# Nanobody substitutions against UPF0310 protein ACPL_6756

The target was UPF0310 protein ACPL_6756 from Actinomycetota, possibly a single domain of it: MKHWLGVVCRDHVRRGVERGIAQLGHGKRAGLARLAAGDGFVYYSPRTSLRDGAPLRAFTALGVVADGEIWQADEGDFQPWRRRIDYLPEVSETPIASLALAFTAQPGWGMQLRRGLVQLSEADFGRIRAAMLAVG

The starting nanobody, numbered sequentially along its chain, was: QVQLVESGGGLVRPGGSLRLSCAASGSTISNYVLGWYRQAPGKQRELVARISRSGKTGYADSVKGRFTISRDNAKNAVYLQMNSLKPEDTAVYYCNAMKWTEHFVKYWGQGTQVTVSS

In silico complex, binder last:
């Protein structure tokens, strides 16, 4: 099992959670092709929305990559690649600053987030998962 | 170990209604996220509806307004009320239960056939 962090603003995360899907890199295939069924998946949202949103810097969704393959949707002038995620709908939005992650202790970790998809260690993912699910 | 058994599928005309039931055994479902998925021939299984531990619901766009998921923790059951059925709703419907504590666990029922035809 691999563990993935996707970087997407919160309003796009919420739409994806409602639909049970993930979309990365403005609909590109490459990031989604790295995911496998059974992998852990968490969204990090630096902002509430893409253009005019407020800073957020929190983990906003949690799930497991579902069975099935990636596919290309057709929305007219936009054909994004998508993958299905089994999201847990009740999670606490968890500020990244509230966690002591090995990832965030490394120099330049913020630059890695600009890649839009980051592989996490099992330990760091476990810390994020535990915090997001702590509401009981 | 949770076992899930669906019932209530069948043949119905367009515009009709069906109520699917899913009985759980082996463990209580109160701590699980519950859902209904469907799979039409030649298609991938897709989420239809889900309900959280606290009763918060979510629906696929294609069924929103027509289908209602509910849970009864005392009876260890989850339901799907399907109204205004269309031929494109024809599929095998699967009950699902999932939770994540130390391990992610996910259980499926055997499925129940729903056929909507004129």
């Amino acid at each position: 099992m691999k563990h993935w962090l996707g970087v997407v603003c919160r309003d796009h995360v919420r739409r994806g959670v409602e639909r049970g899907i993930a979309q990365l890199g403005h609909g590109k295939r490459a990031g989604l092709a790295r995911l496998a069924a059974g992998d852990g998946f968490v969204y990090y949202s630096p902002r509430t929305s893409l253009r005019d949103g407020a800073p957020l810097r929190a983990f906003t969704a949690l799930g497991v990559v579902a069975d099935g393959e990636i596919w290309q949707a057709d929305e007219g002038d936009f054909q994004p690649w998508r993958r299905r995620i089994d999201y847990l709908p009740e999670v606490s939005e968890t500020p990244i600053a509230s966690l002591a992650l090995a990832f965030t202790a490394q120099p330049g970790w913020g630059m890695q987030l600009r890649r839009g998809l980051v592989q996490l260690s099992e330990a760091d993912f476990g810390r994020i998962r535990a915090a997001m699910l702590a509401v009981g | 170990q949770v076992q899930l058994v669906e019932s209530g599928g069948g043949l119905v005309r367009p515009g009709g209604s069906l109520r699917l039931s899913c009985a759980a055994s082996g463990s209580t479902i109160s701590n699980y996220v519950l859902g209904w998925y469907r799979q039409a021939p030649g298609k991938q299984r897709e989420l239809v509806a889900r309900i959280s531990r606290s009763g918060k619901t979510g629906y696929a766009d294609s069924v929103k307004g027509r289908f209602t998921i509910s849970r009864d923790n005392a009876k260890n059951a989850v339901y799907l009320q399907m109204n205004s059925l269309k031929p494109e709703d024809t599929a095998v419907y699967y009950c699902n239960a999932m939770k994540w504590t130390e391990h992610f666990v996910k259980y499926w029922g055997q499925g129940t056939q729903v056929t909507v035809s004129s």

All structures and outcomes described here are computed predictions, and none was verified by measurement.

1. W100Y was predicted to make the binder less potent than the starting design. W100, in CDR3, had rested against a largely hydrophobic patch formed by target strand residues L62, G63 and V64, loop residue L88, and helix residues F125 and R129. Tyrosine kept much of this and reached target L133, but lost G63 and V64. Its single ring probably covered less of the patch than the indole, and a new hydrogen bond from binder R50 to the backbone of target Y87 did not compensate.

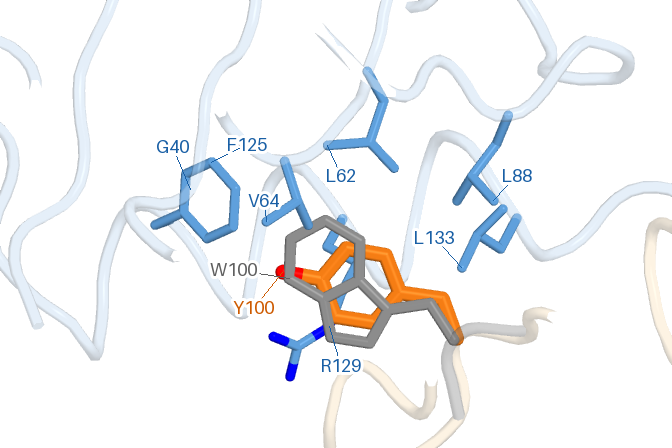
W100Y among target L62, V64, L88, F125, R129 and L133, with the old side chain in gray, the new one in orange and target residues in blue. The close-ups each come from a single predicted structure, whose polar contacts are dashed; some don't hold up in repeat predictions, and the text doesn't count them.

2. With F104Y installed, the design was expected to be a far inferior binder. The CDR3 phenylalanine had lain against target V64. Tyrosine held that contact and added a hydrogen bond to target D86, while binder R50 again bonded to the backbone of target Y87. These gains did not explain the loss, although a hydroxyl at an interface must give up water, and a new bond need not repay that cost.

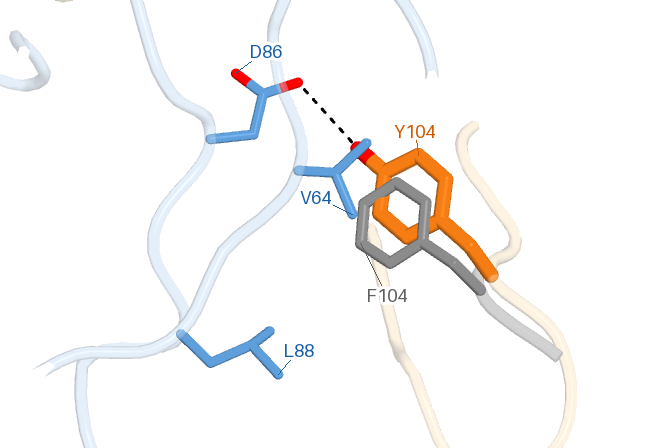
F104Y with target V64, D86 and L88.

3. For S52G, the predicted verdict on binding was favorable. The CDR2 serine had touched and hydrogen-bonded to target E90, whereas glycine only grazed P89 and E90 in that target loop. Its neighbors in the binder took over: the backbones of R53 and G55 bonded to E90, and K56 bonded to the backbone of P89. Removing the side chain probably gave CDR2 the room or flexibility to settle around the glutamate. S52G was carried forward in the working design.

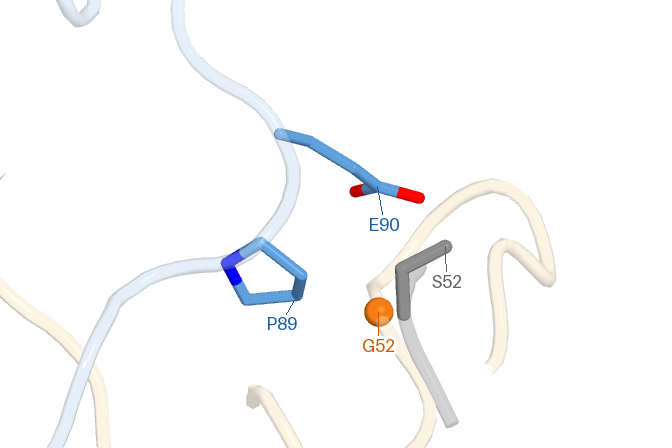
S52G beside target P89 and E90.

4. R53S/K106R, placed in the working design, appeared unfavorable to binding in the model. In CDR2, S53 kept the backbone hydrogen bond that arginine had made to target E90 and added one from its side chain. In CDR3, R106 preserved the lysine's salt bridge to target D86. The contacts therefore offered no clear explanation. Losing a positive charge near E90 or fitting a bulkier cation beside D86 might have mattered, but neither substitution was tested alone.

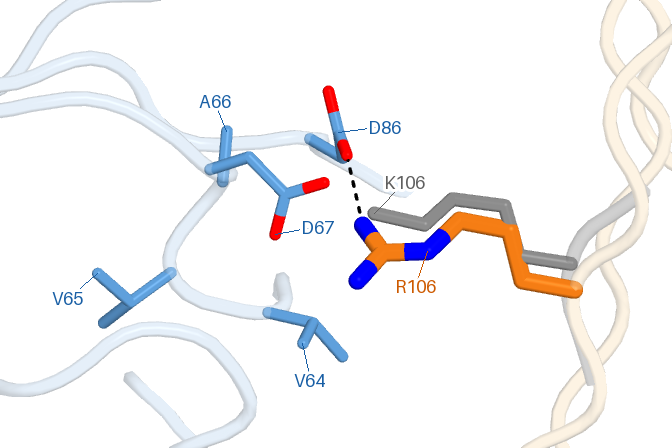
K106R with target V64, V65, A66, D67 and D86.

5. S54H was computed to be favorable for binding. The CDR2 serine had bonded to target E90 through both its backbone and its hydroxyl. Histidine kept the backbone bond and replaced the hydroxyl bond with close contact against the glutamate. The broader surface of the imidazole was apparently worth more than the small polar interaction it displaced. S54H joined S52G in the working design.

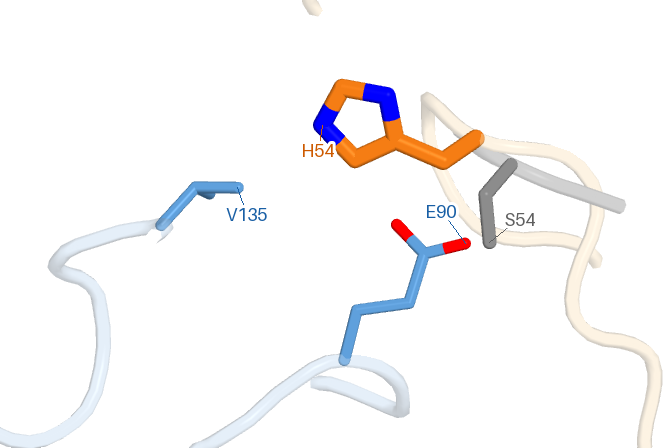
S54H with target E90 and V135.

6. F104Y, now tried with the remodelled CDR2, gave lower predicted affinity than the working design. As before, tyrosine retained the phenylalanine's contact with target V64 and hydrogen-bonded to target D86. Binder M98 also came against target L88. The penalty was smaller than in round 2, but the added contacts again brought no net benefit, and F104 stayed.

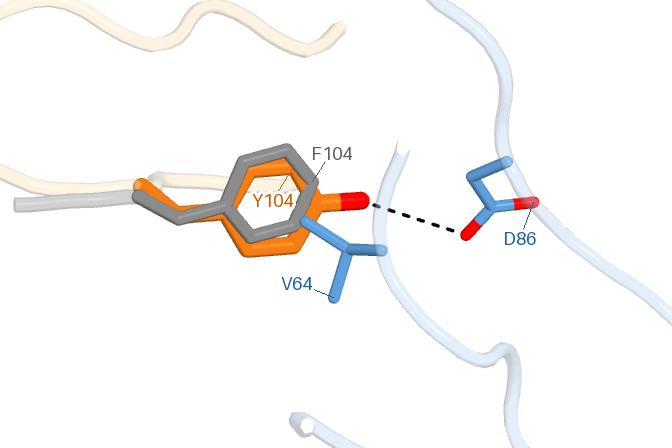
F104Y beside target V64 and D86.

7. I51G/F104L was predicted to leave the binder far less potent than the working design. Neither isoleucine nor glycine at CDR2 position 51 made a lasting contact with the target, and L104 still met target V64, so the contacts did not account for the drop. Position 51 usually points into a nanobody's core, where glycine could have left a cavity and loosened CDR2. Leucine may also have been a poor stand-in for a flat aromatic ring, but the two effects could not be separated.

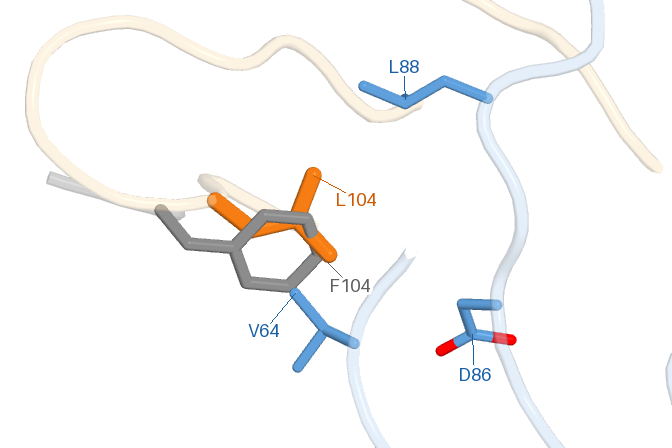
F104L with target V64, D86 and L88.

8. With W100N, the model pointed to a much inferior binder. In the working design, the tryptophan reached target M1 as well as L62, G63, V64, L88, F125 and R129. Asparagine touched only target L88 and L133. Binder M98 and F104 picked up contact with target L88, and F104 also reached target G63, without rescuing the design. A short, polar amide was presumably a poor match for such a broad, greasy surface.

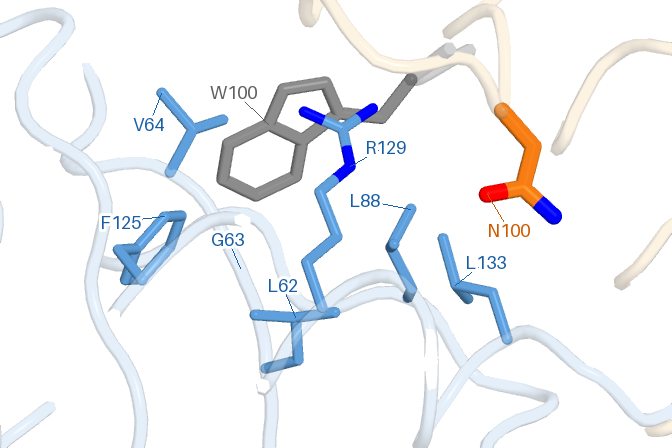
W100N among target L62, G63, V64, L88, F125, R129 and L133.

9. The computed verdict on W100L was unfavorable, though less severely so than for asparagine. Leucine retained target L62, L88, F125 and R129 but gave up M1, G63 and V64. Elsewhere, the salt bridge from binder framework residue D61 to target R19 disappeared. Together with tyrosine and asparagine, this suggested that hydrophobicity preserved part of the interaction, while spanning the patch as far as target G63 and V64 took tryptophan's size and shape.

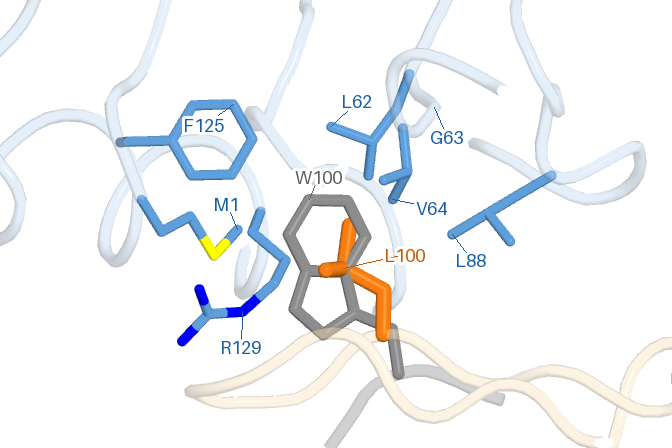
W100L among target M1, L62, G63, V64, L88, F125 and R129.

10. W100L/K106H seemed strongly unfavorable to predicted binding when placed in the working design. This time L100 touched only target L88 and L133. H106 lay against target V64, and the lysine's salt bridge to target D86 was gone. Binder M98 shifted from target D86 to L88, while binder F104 gained target L62 and L88. Since W100L alone had cost less, K106H probably added to the damage, plausibly because a shorter, mostly neutral histidine could not pair with the aspartate as lysine had.

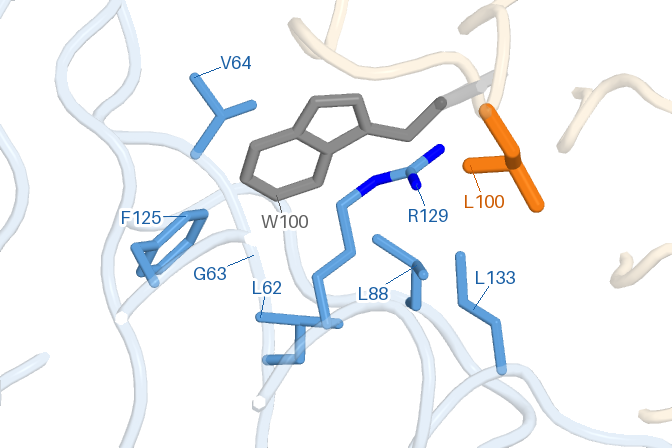
W100L with target L62, G63, V64, L88, F125, R129 and L133.

11. G52R was predicted to be highly unfavorable for binding. Glycine had only brushed target P89 and E90, and the model could not place the arginine variant reliably, so its contacts remained unknown. A cation beside a glutamate might have looked attractive, but even serine had fared worse than glycine here. The simplest inference was that CDR2 needed this position free of a side chain to close on the target loop.

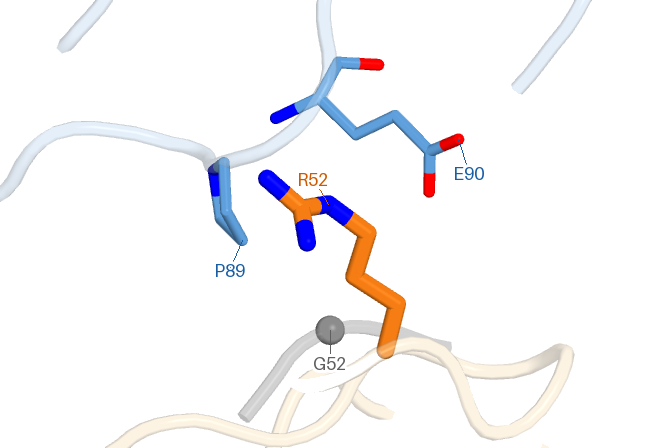
G52R near target P89 and E90.

12. The G55P variant had a predicted affinity similar to that of the working design. Proline has no backbone NH to donate, and it lost the glycine's hydrogen bond to target E90, keeping only a glancing contact. Binder H54 meanwhile gained contact with target G136. That contact or a stiffer CDR2 may have offset the loss, or the bond may simply have been dispensable. The working design kept G55.

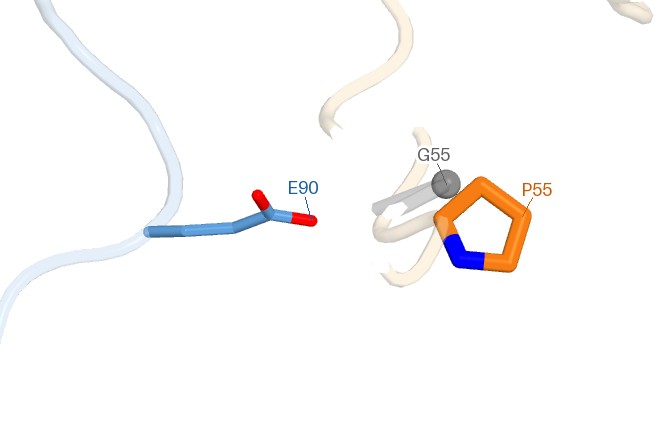
G55P beside target E90.

13. R50K/I51L was predicted to make the binder more potent than the working design. At the base of CDR2, K50 kept the arginine's contact with target P89 and added a hydrogen bond to the backbone of target Y87, although binder framework residue Y37 lost its bond to target D86. L51, like isoleucine, had no persistent target contact. The lysine's compact amine may have suited the backbone carbonyl, or leucine may have adjusted the loop from within; neither could be credited alone. Both substitutions were carried forward.

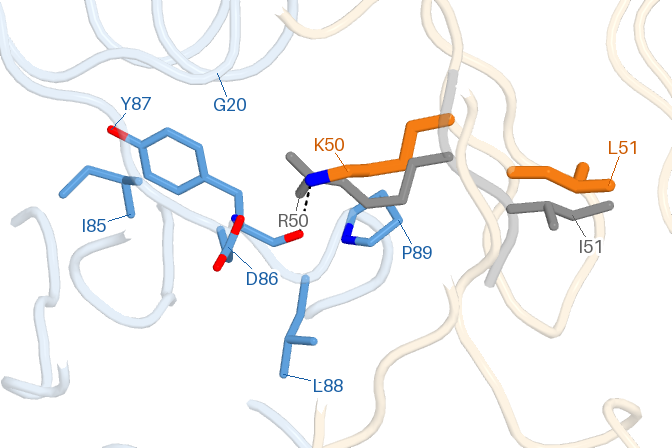
R50K/I51L with target G20, I85, D86, Y87, L88 and P89.

14. With F104Y in this updated working design, the prediction was again for an inferior binder. Tyrosine still met target V64 but made no hydrogen bond to target D86. Binder Y37 regained its bond to that aspartate, and binder M98 touched target L88. Tyrosine had now lost in three backgrounds, with or without its own bond to D86, which suggested that the hydroxyl itself was unwelcome beside this nonpolar contact.

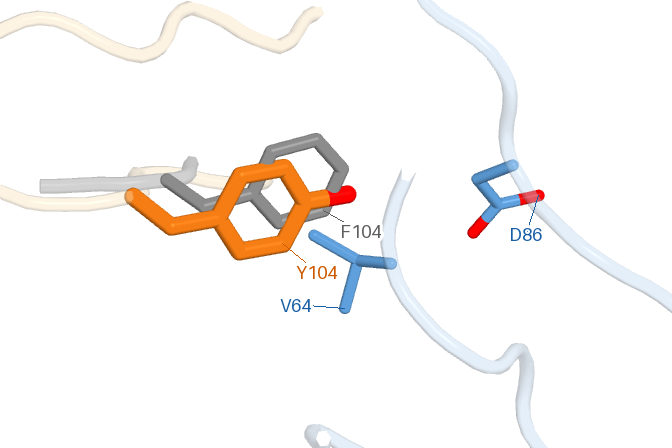
F104Y with target V64 and D86.

15. For K56N, the modelled verdict on binding was strongly unfavorable. Asparagine kept this CDR2 position's backbone bond and close contact with target E90, but lost the lysine's hydrogen bond to the backbone of target P89. A new contact between binder M98 and target L88 did not make up for it. Lysine's reach probably mattered, and its positive charge may also have helped beside the acidic E90. K56 was retained.

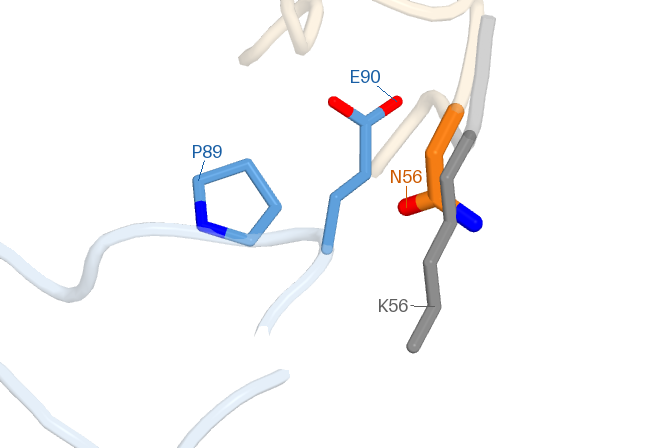
K56N beside target P89 and E90.

The best design overall came from round 13 and carried R50K/I51L/S52G/S54H. It had a confidently modelled interface and was predicted to bind far better than the starting nanobody: QVQLVESGGGLVRPGGSLRLSCAASGSTISNYVLGWYRQAPGKQRELVAKLGRHGKTGYADSVKGRFTISRDNAKNAVYLQMNSLKPEDTAVYYCNAMKWTEHFVKYWGQGTQVTVSS

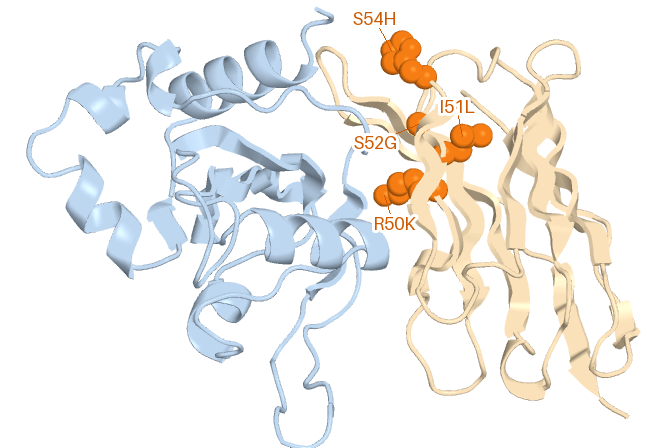
The whole final complex, with the target in pale blue, the binder in pale orange and the side chains that differ from the start as orange spheres.

The predictions favored a binder that covered the target's hydrophobic patch with CDR3 and wrapped its P89–E90 loop with CDR2. In CDR3, that meant a large indole at position 100 against target L62, G63, V64, L88, F125 and R129, a nonpolar phenylalanine at 104 against target V64, and a lysine at 106 paired with target D86. In CDR2, it meant glycine at 52, histidine at 54, backbone hydrogen bonds to target E90, and a long, positive lysine at 56 reaching the backbone of target P89. Lysine at 50, bonded to the backbone of target Y87, was favored together with leucine at 51, while position 55 tolerated proline. The framework salt bridges from binder D61 and K64 to target R19 and E18 were present in the final design but were never tested directly.

The predictions argued against smaller or more polar residues at binder position 100, a hydroxyl at 104, a side chain at 52, and the loss of lysine at 56 or, less certainly, 106. Extra hydrogen bonds were no guarantee of better predicted binding, and on this target the fit of the side chains and the CDR2 backbone appeared to matter more.